# Antibody Fv designs against a Clostridiaceae stress-response A/B barrel domain-containing protein

Target: MYTHVVLFRVKDPKDASTVAEVLRSMEGQIPELQGLEVGLNDISSQRNYDVVLITRFLSKEEMQRYQVSAYHQEQVLQRIRPLIAMSAAGDFPSA

Starting Fv, each chain numbered sequentially: VH: QVQLQQWGAGLLKPSETLSLTCGVYGESVSDSHWSWVRQPPGKRLEWIGEIEHTGFTWYHPSLKSRVTISLDMSKNQFSLNLTSVTAADTAVYFCARVSEDQGFSLGPWGQGTLVTVSS VL: DIQMTQSPSFVSASVGDRVTITCRASQGIRFVLAWYQQKPGKAPKLVIYAASNLQSGVPSRFSGSGSGTEFTLTISSLQPEDFATYYCQHDWDHASFGQGTKLEIK

The two are predicted to dock like this:
């Protein structure tokens, strides 16, 4: 398995739920996506981000195909990019 | 250290296409977002657009109909095309790396290319 | 559109002075602001990102503060190499820059 994690900090706190909703819309839409979890931050801390995305794939190559997929680019990135103030990612082989 | 070096033709006639290339050294072009910014003589910096590591793009609304930013993975480069140029497009053009974890801030930058569109 | 207004347009100061440059946004942009230094004939150089974070390799005499609509860049003890034009930049809807503040060292 291969895991791709993204942390998002939104420009306006009210948009965190919108970002989460858009990310969750990927469920069942992208064949390479084997697991999807989206969380809203629950702890108030300066180091914490607002939205957490966890995605799982059979391989690194399938994660890369997910990233260029039409749904991800047109239905997710296009809608969330204007709402995001900053982001960070982690990519790793997983069990 | 990531370093950017840019090149392309610096003198154009009206209606021609501006074409600039930025070479990326010390990092794969697929590892970051990339941007073009221009500065007309004596004026403020003007953002042109950004391309994310997957090839998806965002452009300034005033330029969207004329601009294309592209990645070339095999050469580790990204490029700017701006069609139908006029004298208003005369500027120093810069390429820059975009850091998502720093609020989409810009740096390092290319050295700049003066593009002059004759009247 | 979010307008960025920098003040002052010019600063003349001596080595060792404290200098403050202000950037005002026409509407709230929270912390979504960066500061750049540009010397004549050179590319801009990132100084401060996300309103208050010092970029790696930038001297600690530089600091940024503010949120919402009012932001400041402060140089605590001006050095000769700090002569430059300084730009603020927001990324609220798309990247957009202020008109610049030219810092001249007397």
């Amino acid at each position: 398995m291969y895991t791709h994690v993204v942390l998002f900090r939104v420009k306006d706190p009210k948009d965190a739920s919108t970002v989460a909703e858009v990310l969750r819309s990927m469920e069942g839409q992208i064949p390479e996506l084997q697991g999807l979890e989206v969380g809203l931050n629950d702890i108030s801390s300066q180091r914490n981000y607002d939205v957490v995305l966890i995605t799982r794939f059979l391989s690194k190559e399938e994660m890369q195909r997910y990233q260029v997929s039409a749904y991800h680019q047109e239905q997710v990135l296009q809608r969330i990019r204007p709402l995001i103030a900053m982001s960070a990612a982690g990519d790793f082989p997983s069990a | 250290q990531v370093q950017l070096q840019q090149w392309g033709a610096g003198l154009l006639k009206p209606s021609e296409t501006l074409s600039l290339t930025c070479g990326v050294y010390g990092e794969s072009v697929s590892d970051s977002h990339w941007s073009w910014v221009r500065q007309p003589p004596g004026k403020r910096l003007e953002w042109i657009g950004e391309i994310e590591h997957t090839g998806f793009t965002w452009y300034h609304p005033s330029l969207k109909s004329r601009v294309t930013i592209s990645l070339d993975m095999s050469k580790n480069q990204f490029s700017l095309n701006l069609t139908s140029v006029t004298a208003a497009d005369t500027a120093v053009y810069f390429c820059a790396r975009v850091s998502e974890d720093q609020g989409f801030s810009l740096g390092p930058w290319g050295q700049g290319t003066l593009v002059t569109v004759s009247s | 559109d979010i307008q960025m207004t920098q003040s002052p347009s010019f600063v003349s100061a001596s080595v060792g002075d404290r200098v403050t440059i202000t950037c005002r946004a026409s509407q709230g942009i929270r912390f979504v602001l960066a500061w750049y230094q540009q010397k004549p004939g050179k590319a801009p150089k990132l100084v401060i990102y996300a309103a208050s974070n010092l970029q790696s390799g930038v001297p600690s005499r530089f600091s940024g503060s503010g949120s919402g609509t009012e932001f400041t860049l402060t140089i605590s003890s001006l050095q000769p190499e700090d002569f430059a034009t300084y730009y603020c930049q927001h990324d609220w809807d798309h990247a957009s820059f202020g008109q610049g503040t030219k810092l001249e060292i007397k």

All structures and binding outcomes here come from computational prediction, not from measurement.

## Aromatic residues of the heavy and light chains

Trial 1 introduces H:F56S and H:F104E into the starting design, the first template (H: marks the heavy chain, L: the light chain, and unprefixed residues are the target's). Engagement with the target likely fades sharply. In the template, H:F56 in CDR-H2 lies against Q73 and Q78, and H:F104 in CDR-H3 against R81 and A85. The variant cannot be placed reliably on the target. Both mutations remove broad nonpolar surfaces, a plausible cause, but their effects cannot be separated.

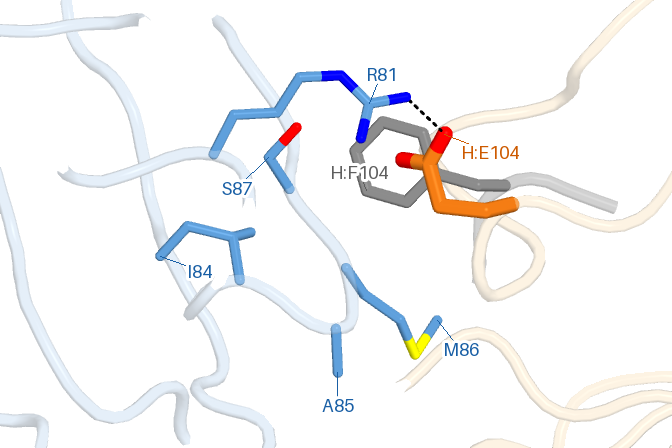
H:F104E near R81, I84, A85, M86 and S87, with the old side chain gray, the new one orange and target residues blue. Each close-up shows one of several predicted models, with close polar atoms joined by dashes; the description keeps to bonds found in a majority of the models.

Trial 2 tests L:F31Y in CDR-L1. Predicted recognition of the target is about equal to the template's. Phenylalanine packs against R9 and M86, whereas tyrosine only grazes them. Keeping an aromatic ring may be enough, with the added hydroxyl bringing no evident benefit.

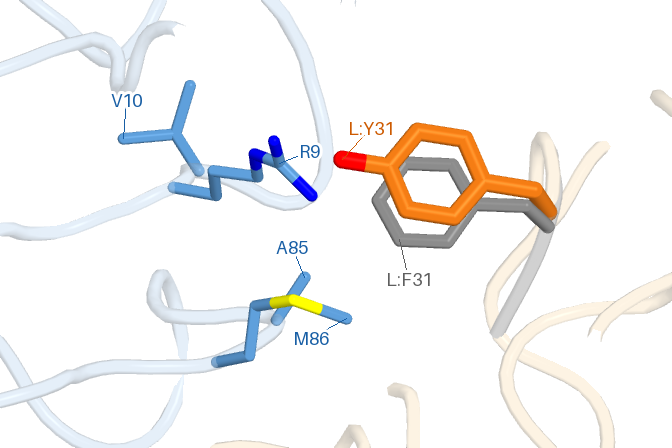
L:F31Y beside R9, V10, A85 and M86.

Trial 3 makes L:W92K in CDR-L3, and the computed binding outcome is a wash. Lysine loses the tryptophan's packing against K11 but keeps the backbone hydrogen bond to it. That bond needs no particular side chain, which may explain the tolerance.

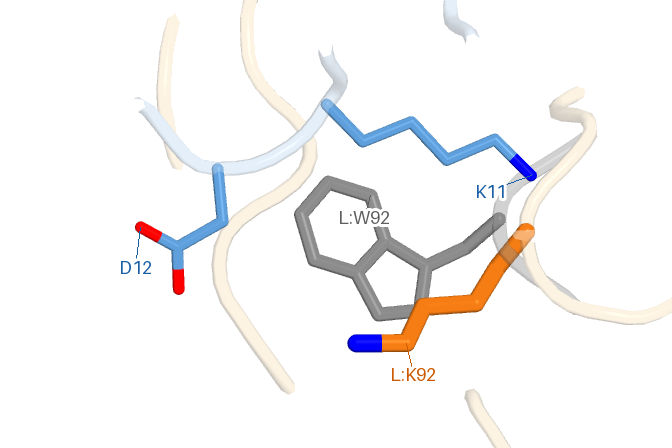
L:W92K beside K11 and D12.

## CDR-L1 and its partners across the interface

Trial 4 combines H:E50D with L:R30D, which in silico should lower affinity greatly. In the template, H:E50 in CDR-H2 forms a salt bridge with R81, and L:R30 in CDR-L1 rests on K11 and P13. No dependable complex emerges for the variant. One mutation shortens an acid and the other replaces a long basic side chain with a short acidic one, and either could be responsible.

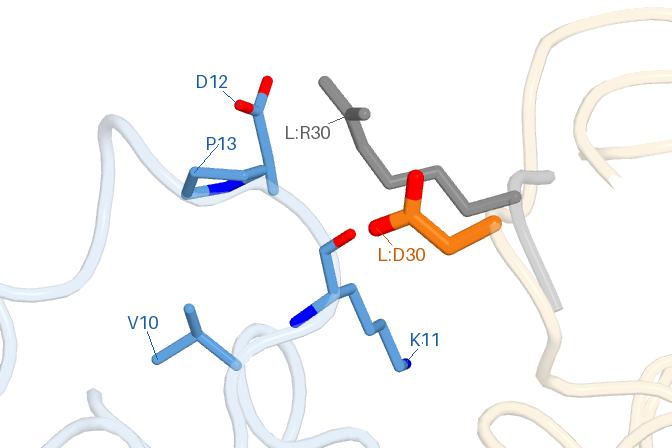
L:R30D near V10, K11, D12 and P13, with the variant superimposed on the earlier design's pose.

Trial 5 pairs H:G103R with L:F31I. The model leaves this Fv far less able to bind, and its position on the target is uncertain. H:G103 in CDR-H3 originally skims A85 and M86, where a bulky arginine may not fit. Isoleucine meanwhile removes the ring that lay on R9 and M86, so both mutations could disturb the same patch.

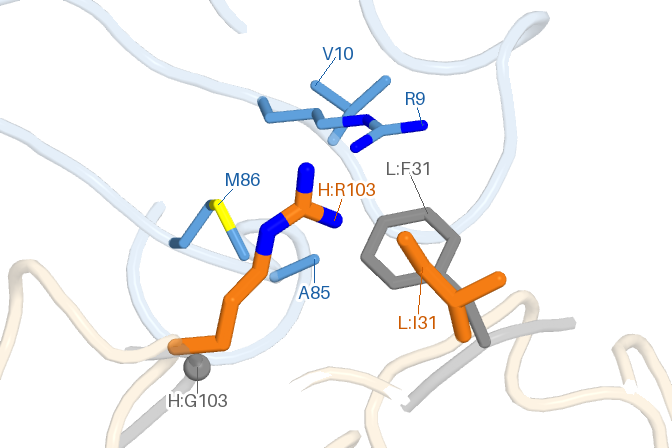
H:G103R and L:F31I near R9, V10, A85 and M86, with the variant superimposed on the earlier design's pose.

Trial 6 applies H:F56V and L:R30Q, and predicted affinity is essentially unchanged. Valine preserves the packing on Q73 and Q78, while glutamine only brushes K11 and P13. Elsewhere, H:T54 gains a backbone hydrogen bond to Q73 and L:V32 packs against K11. Gains and losses may cancel, and the template stays.

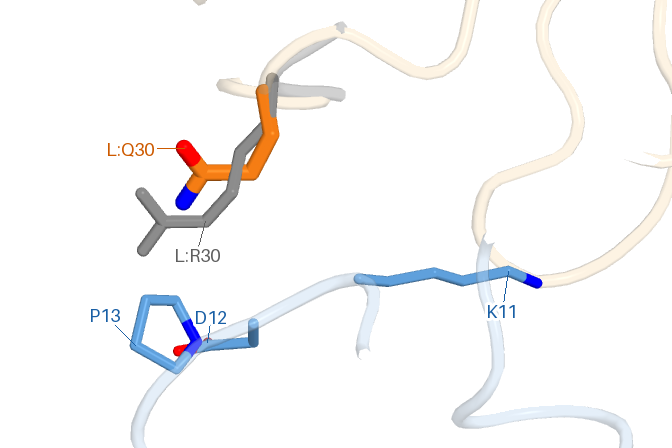
L:R30Q beside K11, D12 and P13.

Trial 7 tests L:R30I alone. Engagement likely falls steeply, and no reliable binding pose is found. Isoleucine is shorter than arginine, nonpolar and branched near the backbone. Since glutamine was tolerated in trial 6, the site beside K11 and P13 may favor a long, flexible, polar side chain without strictly requiring a charge.

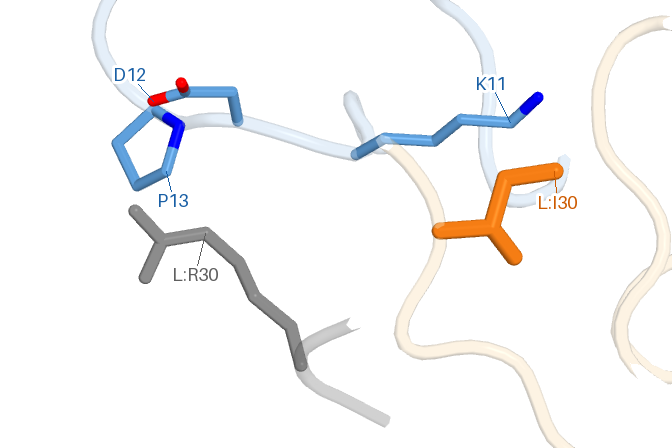
L:R30I near K11, D12 and P13, with the variant superimposed on the earlier design's pose.

## CDR-H2, CDR-H3 and the rim of the site

Trial 8 introduces H:E52D and H:D101S. Modelled recognition matches the template's. Position 52 in CDR-H2 stays in marginal contact with L77. In CDR-H3, serine forms a main-chain hydrogen bond with the backbone of S87, where aspartate only grazed M86 and S87. The new bond yields no net advantage in this pairing.

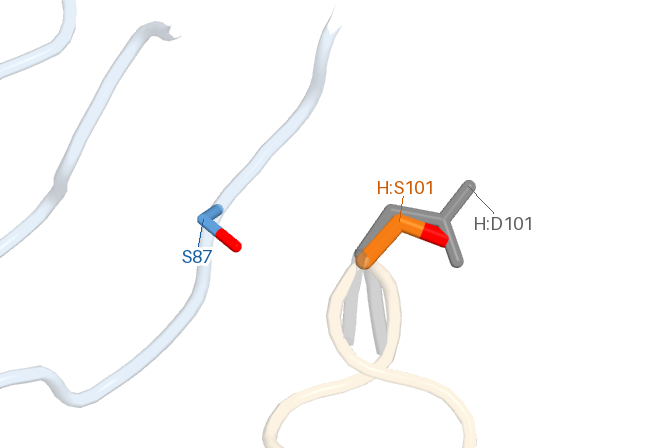
H:D101S beside S87.

Trial 9 makes H:F56V on its own, and the predicted binding outcome is a gain. Valine still packs against Q73 and Q78, and H:T54 again acquires a backbone hydrogen bond to Q73. In this background, the smaller side chain may let the loop settle against the target helix. Comparison with trial 6 suggests that L:R30Q offset this benefit there. The variant becomes the template.

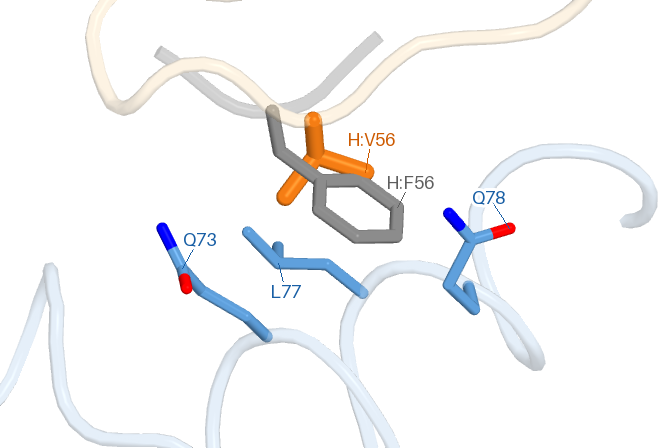
H:F56V beside Q73, L77 and Q78.

Trial 10 adds H:E52Y and L:I29S, which in silico should raise affinity. Tyrosine makes no lasting target contact, where glutamate had grazed L77. In CDR-L1, serine packs against K11, which isoleucine did not steadily reach. L:V32 also gains K11, while H:F104 loses its packing on M86. A closer fit around K11 is a possible explanation, but neither mutation is tested alone. Both are carried forward.

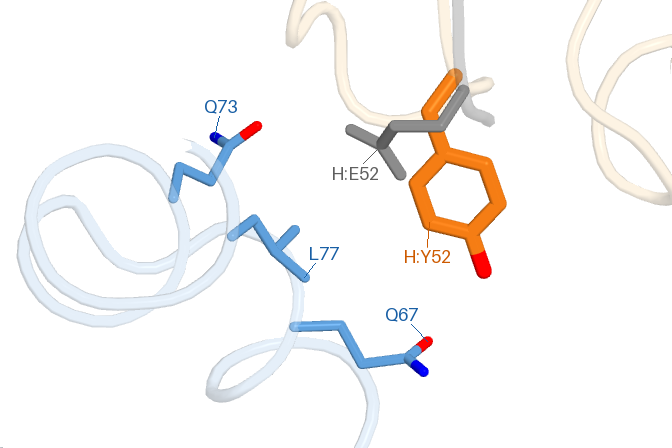
H:E52Y near Q67, Q73 and L77.

Trial 11 tests L:D93P in CDR-L3. The Fv is expected to be about as able to bind as the template. Proline lightly touches K11 and P82, where aspartate had no stable contact. H:V56 gains a backbone hydrogen bond to Q73 and packing on L77, but L:W92 loses its backbone bond to K11. These shifts appear to balance, and the mutation is not kept.

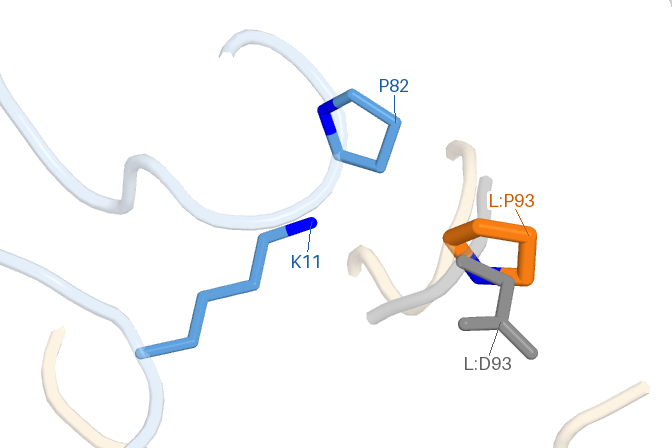
L:D93P near K11 and P82.

Trial 12 makes H:D101L, and predicted affinity is reduced. Leucine adds Y49 and A88 to the aspartate's glancing contacts with M86 and S87, but packs firmly on none. The contacts do not explain the loss. Because serine was tolerated in trial 8, this position may simply suit a small polar residue.

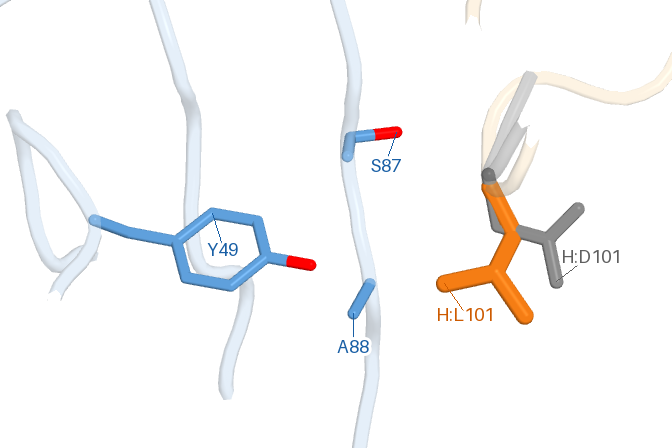
H:D101L near Y49, S87 and A88.

## The R9–M86 patch and the surface around R81

Trial 13 tests L:F31L, and engagement likely weakens. Leucine does not sustain the ring's contacts with R9 and M86. L:V32 loses its packing on K11, L:D91 loses a salt bridge to K11, and L:R30 comes close to the like-charged R9. H:V56 gains L77, evidently too little to compensate. Hydrophobicity alone seems insufficient at position 31, where a flat ring may help seat the loop.

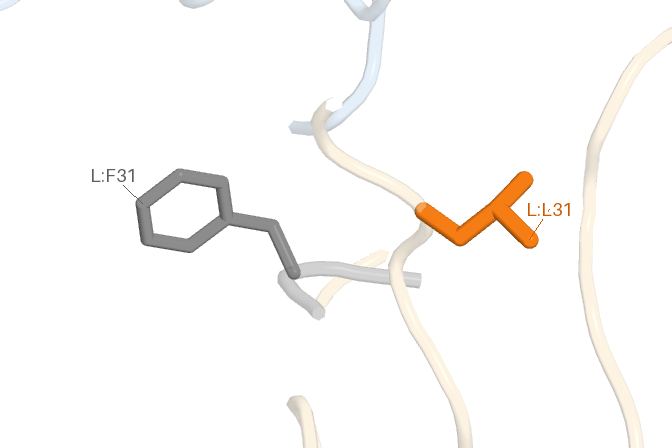
L:F31L, with the old binder superimposed on the new pose and no target residue near enough to be drawn.

Trial 14 combines H:H33Q, H:V56F and L:F31W. Predicted recognition improves over the template. Position 33 in CDR-H1 has no persistent target contact before or after. The restored H:F56 covers L77 and R81 as well as Q73 and Q78, and L:W31 adds A85 to R9 and M86. Broader aromatic packing may account for the gain, though no single mutation can be credited. Given trial 9, the preferred residue at H:56 may depend on the surrounding sequence. All three mutations enter the template.

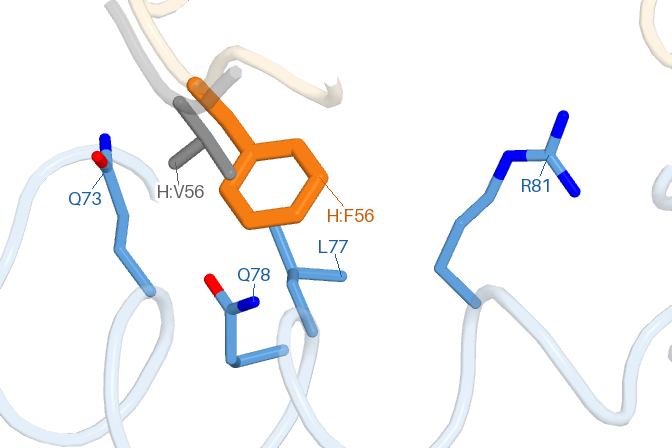
H:V56F beside Q73, L77, Q78 and R81.

Trial 15 introduces H:E100D, H:F104W and L:W31R, and the computed binding outcome is a loss. H:D100 in CDR-H3 retains both of the glutamate's hydrogen bonds to S87. H:W104 still packs on R81 and I84 and hydrogen-bonds to the backbone of I84 and A85. L:R31 keeps A85, bonds to the V10 backbone and forms a salt bridge with D50, but gives up R9 and M86. L:S29 and L:W92 also stop packing on K11. The new polar contacts apparently do not repay the lost packing.

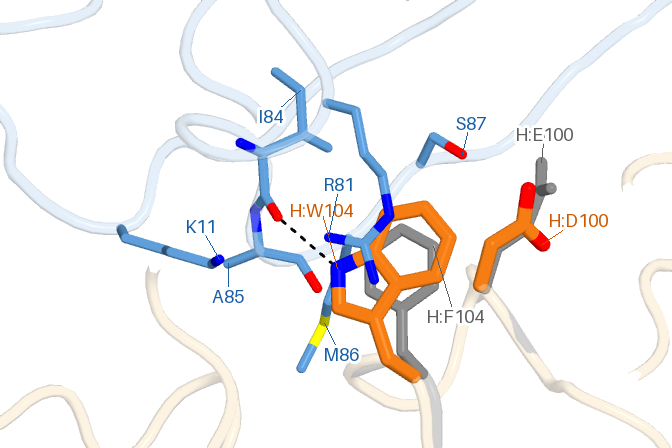
H:F104W and H:E100D near K11, R81, I84, A85, M86 and S87.

Trial 16 pairs H:Y52F with H:F104W, which in silico should not appreciably alter affinity. H:F52 packs on R81, which tyrosine only skimmed. H:W104 again trades packing on A85 for hydrogen bonds to the backbone of I84 and A85. Both positions seem to accept another aromatic residue, and neither mutation is kept.

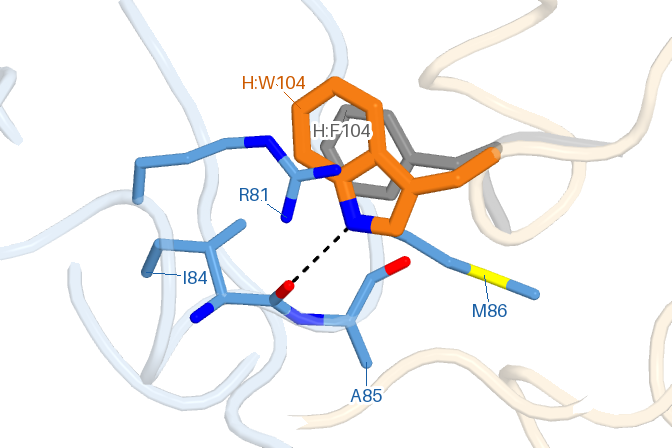
H:F104W beside R81, I84, A85 and M86.

Trial 17 isolates L:W31R, which is predicted to leave the Fv less able to bind. Arginine holds no stable contact here, forfeiting R9, A85 and M86, and L:S29 loses K11. L:R30 gains a salt bridge with D50 but also approaches the positive R9. This mutation could by itself account for the loss in trial 15, and again points to an aromatic preference at position 31.

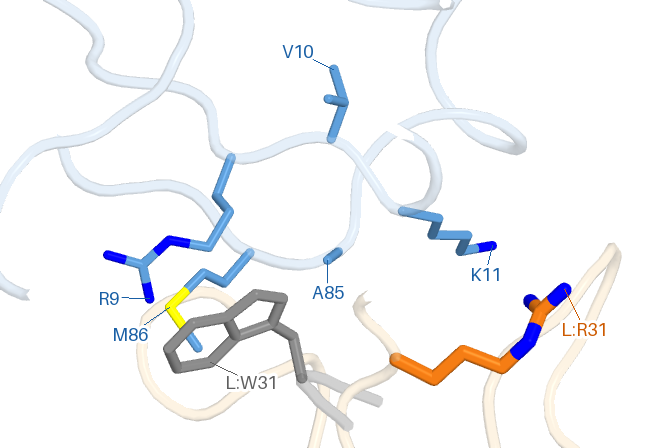
L:W31R near R9, V10, K11, A85 and M86.

Trial 18 applies H:E50D, H:F56M and L:V32I, and predicted affinity is greatly reduced. H:D50 keeps the salt bridge with R81. Methionine retains Q73 and Q78 but not L77 or R81, and L:I32 in CDR-L1 retains A85 but not K11. H:W58 loses Q78 and P82, and the H:T54 hydrogen bond to Q73 no longer uses the backbone. H:Q33 gains a hydrogen bond to R81, and L:R30 a salt bridge to D50. Thinner packing on the helices may drive the loss, but the three mutations remain confounded.

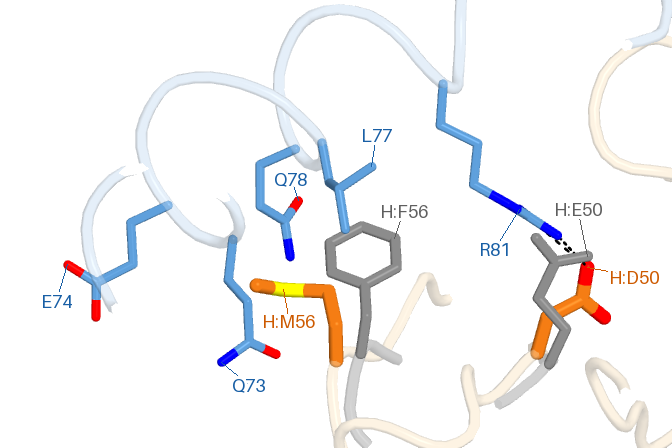
H:F56M and H:E50D near Q73, E74, L77, Q78 and R81.

## What the target asks of a binder

The best design is that of trial 14, predicted to bind far better than the start through a confidently modelled interface. It carries H:H33Q, H:E52Y, L:I29S and L:F31W, with H:56 back to phenylalanine.

Final Fv: VH: QVQLQQWGAGLLKPSETLSLTCGVYGESVSDSQWSWVRQPPGKRLEWIGEIYHTGFTWYHPSLKSRVTISLDMSKNQFSLNLTSVTAADTAVYFCARVSEDQGFSLGPWGQGTLVTVSS VL: DIQMTQSPSFVSASVGDRVTITCRASQGSRWVLAWYQQKPGKAPKLVIYAASNLQSGVPSRFSGSGSGTEFTLTISSLQPEDFATYYCQHDWDHASFGQGTKLEIK

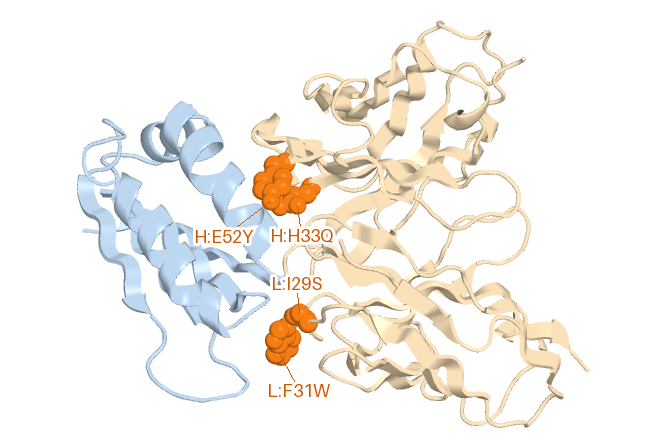
The whole final complex, with the target pale blue, the binder pale orange and side chains that differ from the start shown as orange spheres.

The predictions favor surrounding R81 with acids and rings. H:E50 and L:D91 form salt bridges to it, while H:F56, H:W58 and H:F104 pack against it and the neighboring surface from Q73 to A85. Position H:56 accepts phenylalanine or valine depending on context, and H:104 appears to accept phenylalanine or tryptophan. Hydrogen bonds from H:T54 to Q73 and from H:E100 to S87 flank this core.

On the light chain, the predictions favor an aromatic residue at position 31 over R9, A85 and M86. K11 is held by the small L:S29 and L:V32, the acid of L:D91, and backbone bonds from L:D91 and L:W92. Position 30 does best with its original arginine.

The predictions disfavor leucine or arginine at L:31, isoleucine at L:30 and leucine at H:101. H:E50D, H:F56S, H:F56M, H:G103R, H:F104E, L:R30D, L:F31I and L:V32I appear only in combinations with large predicted losses, so they warrant caution without being individually implicated. Extra hydrogen bonds and salt bridges are not predicted to help when they come at the expense of aromatic packing.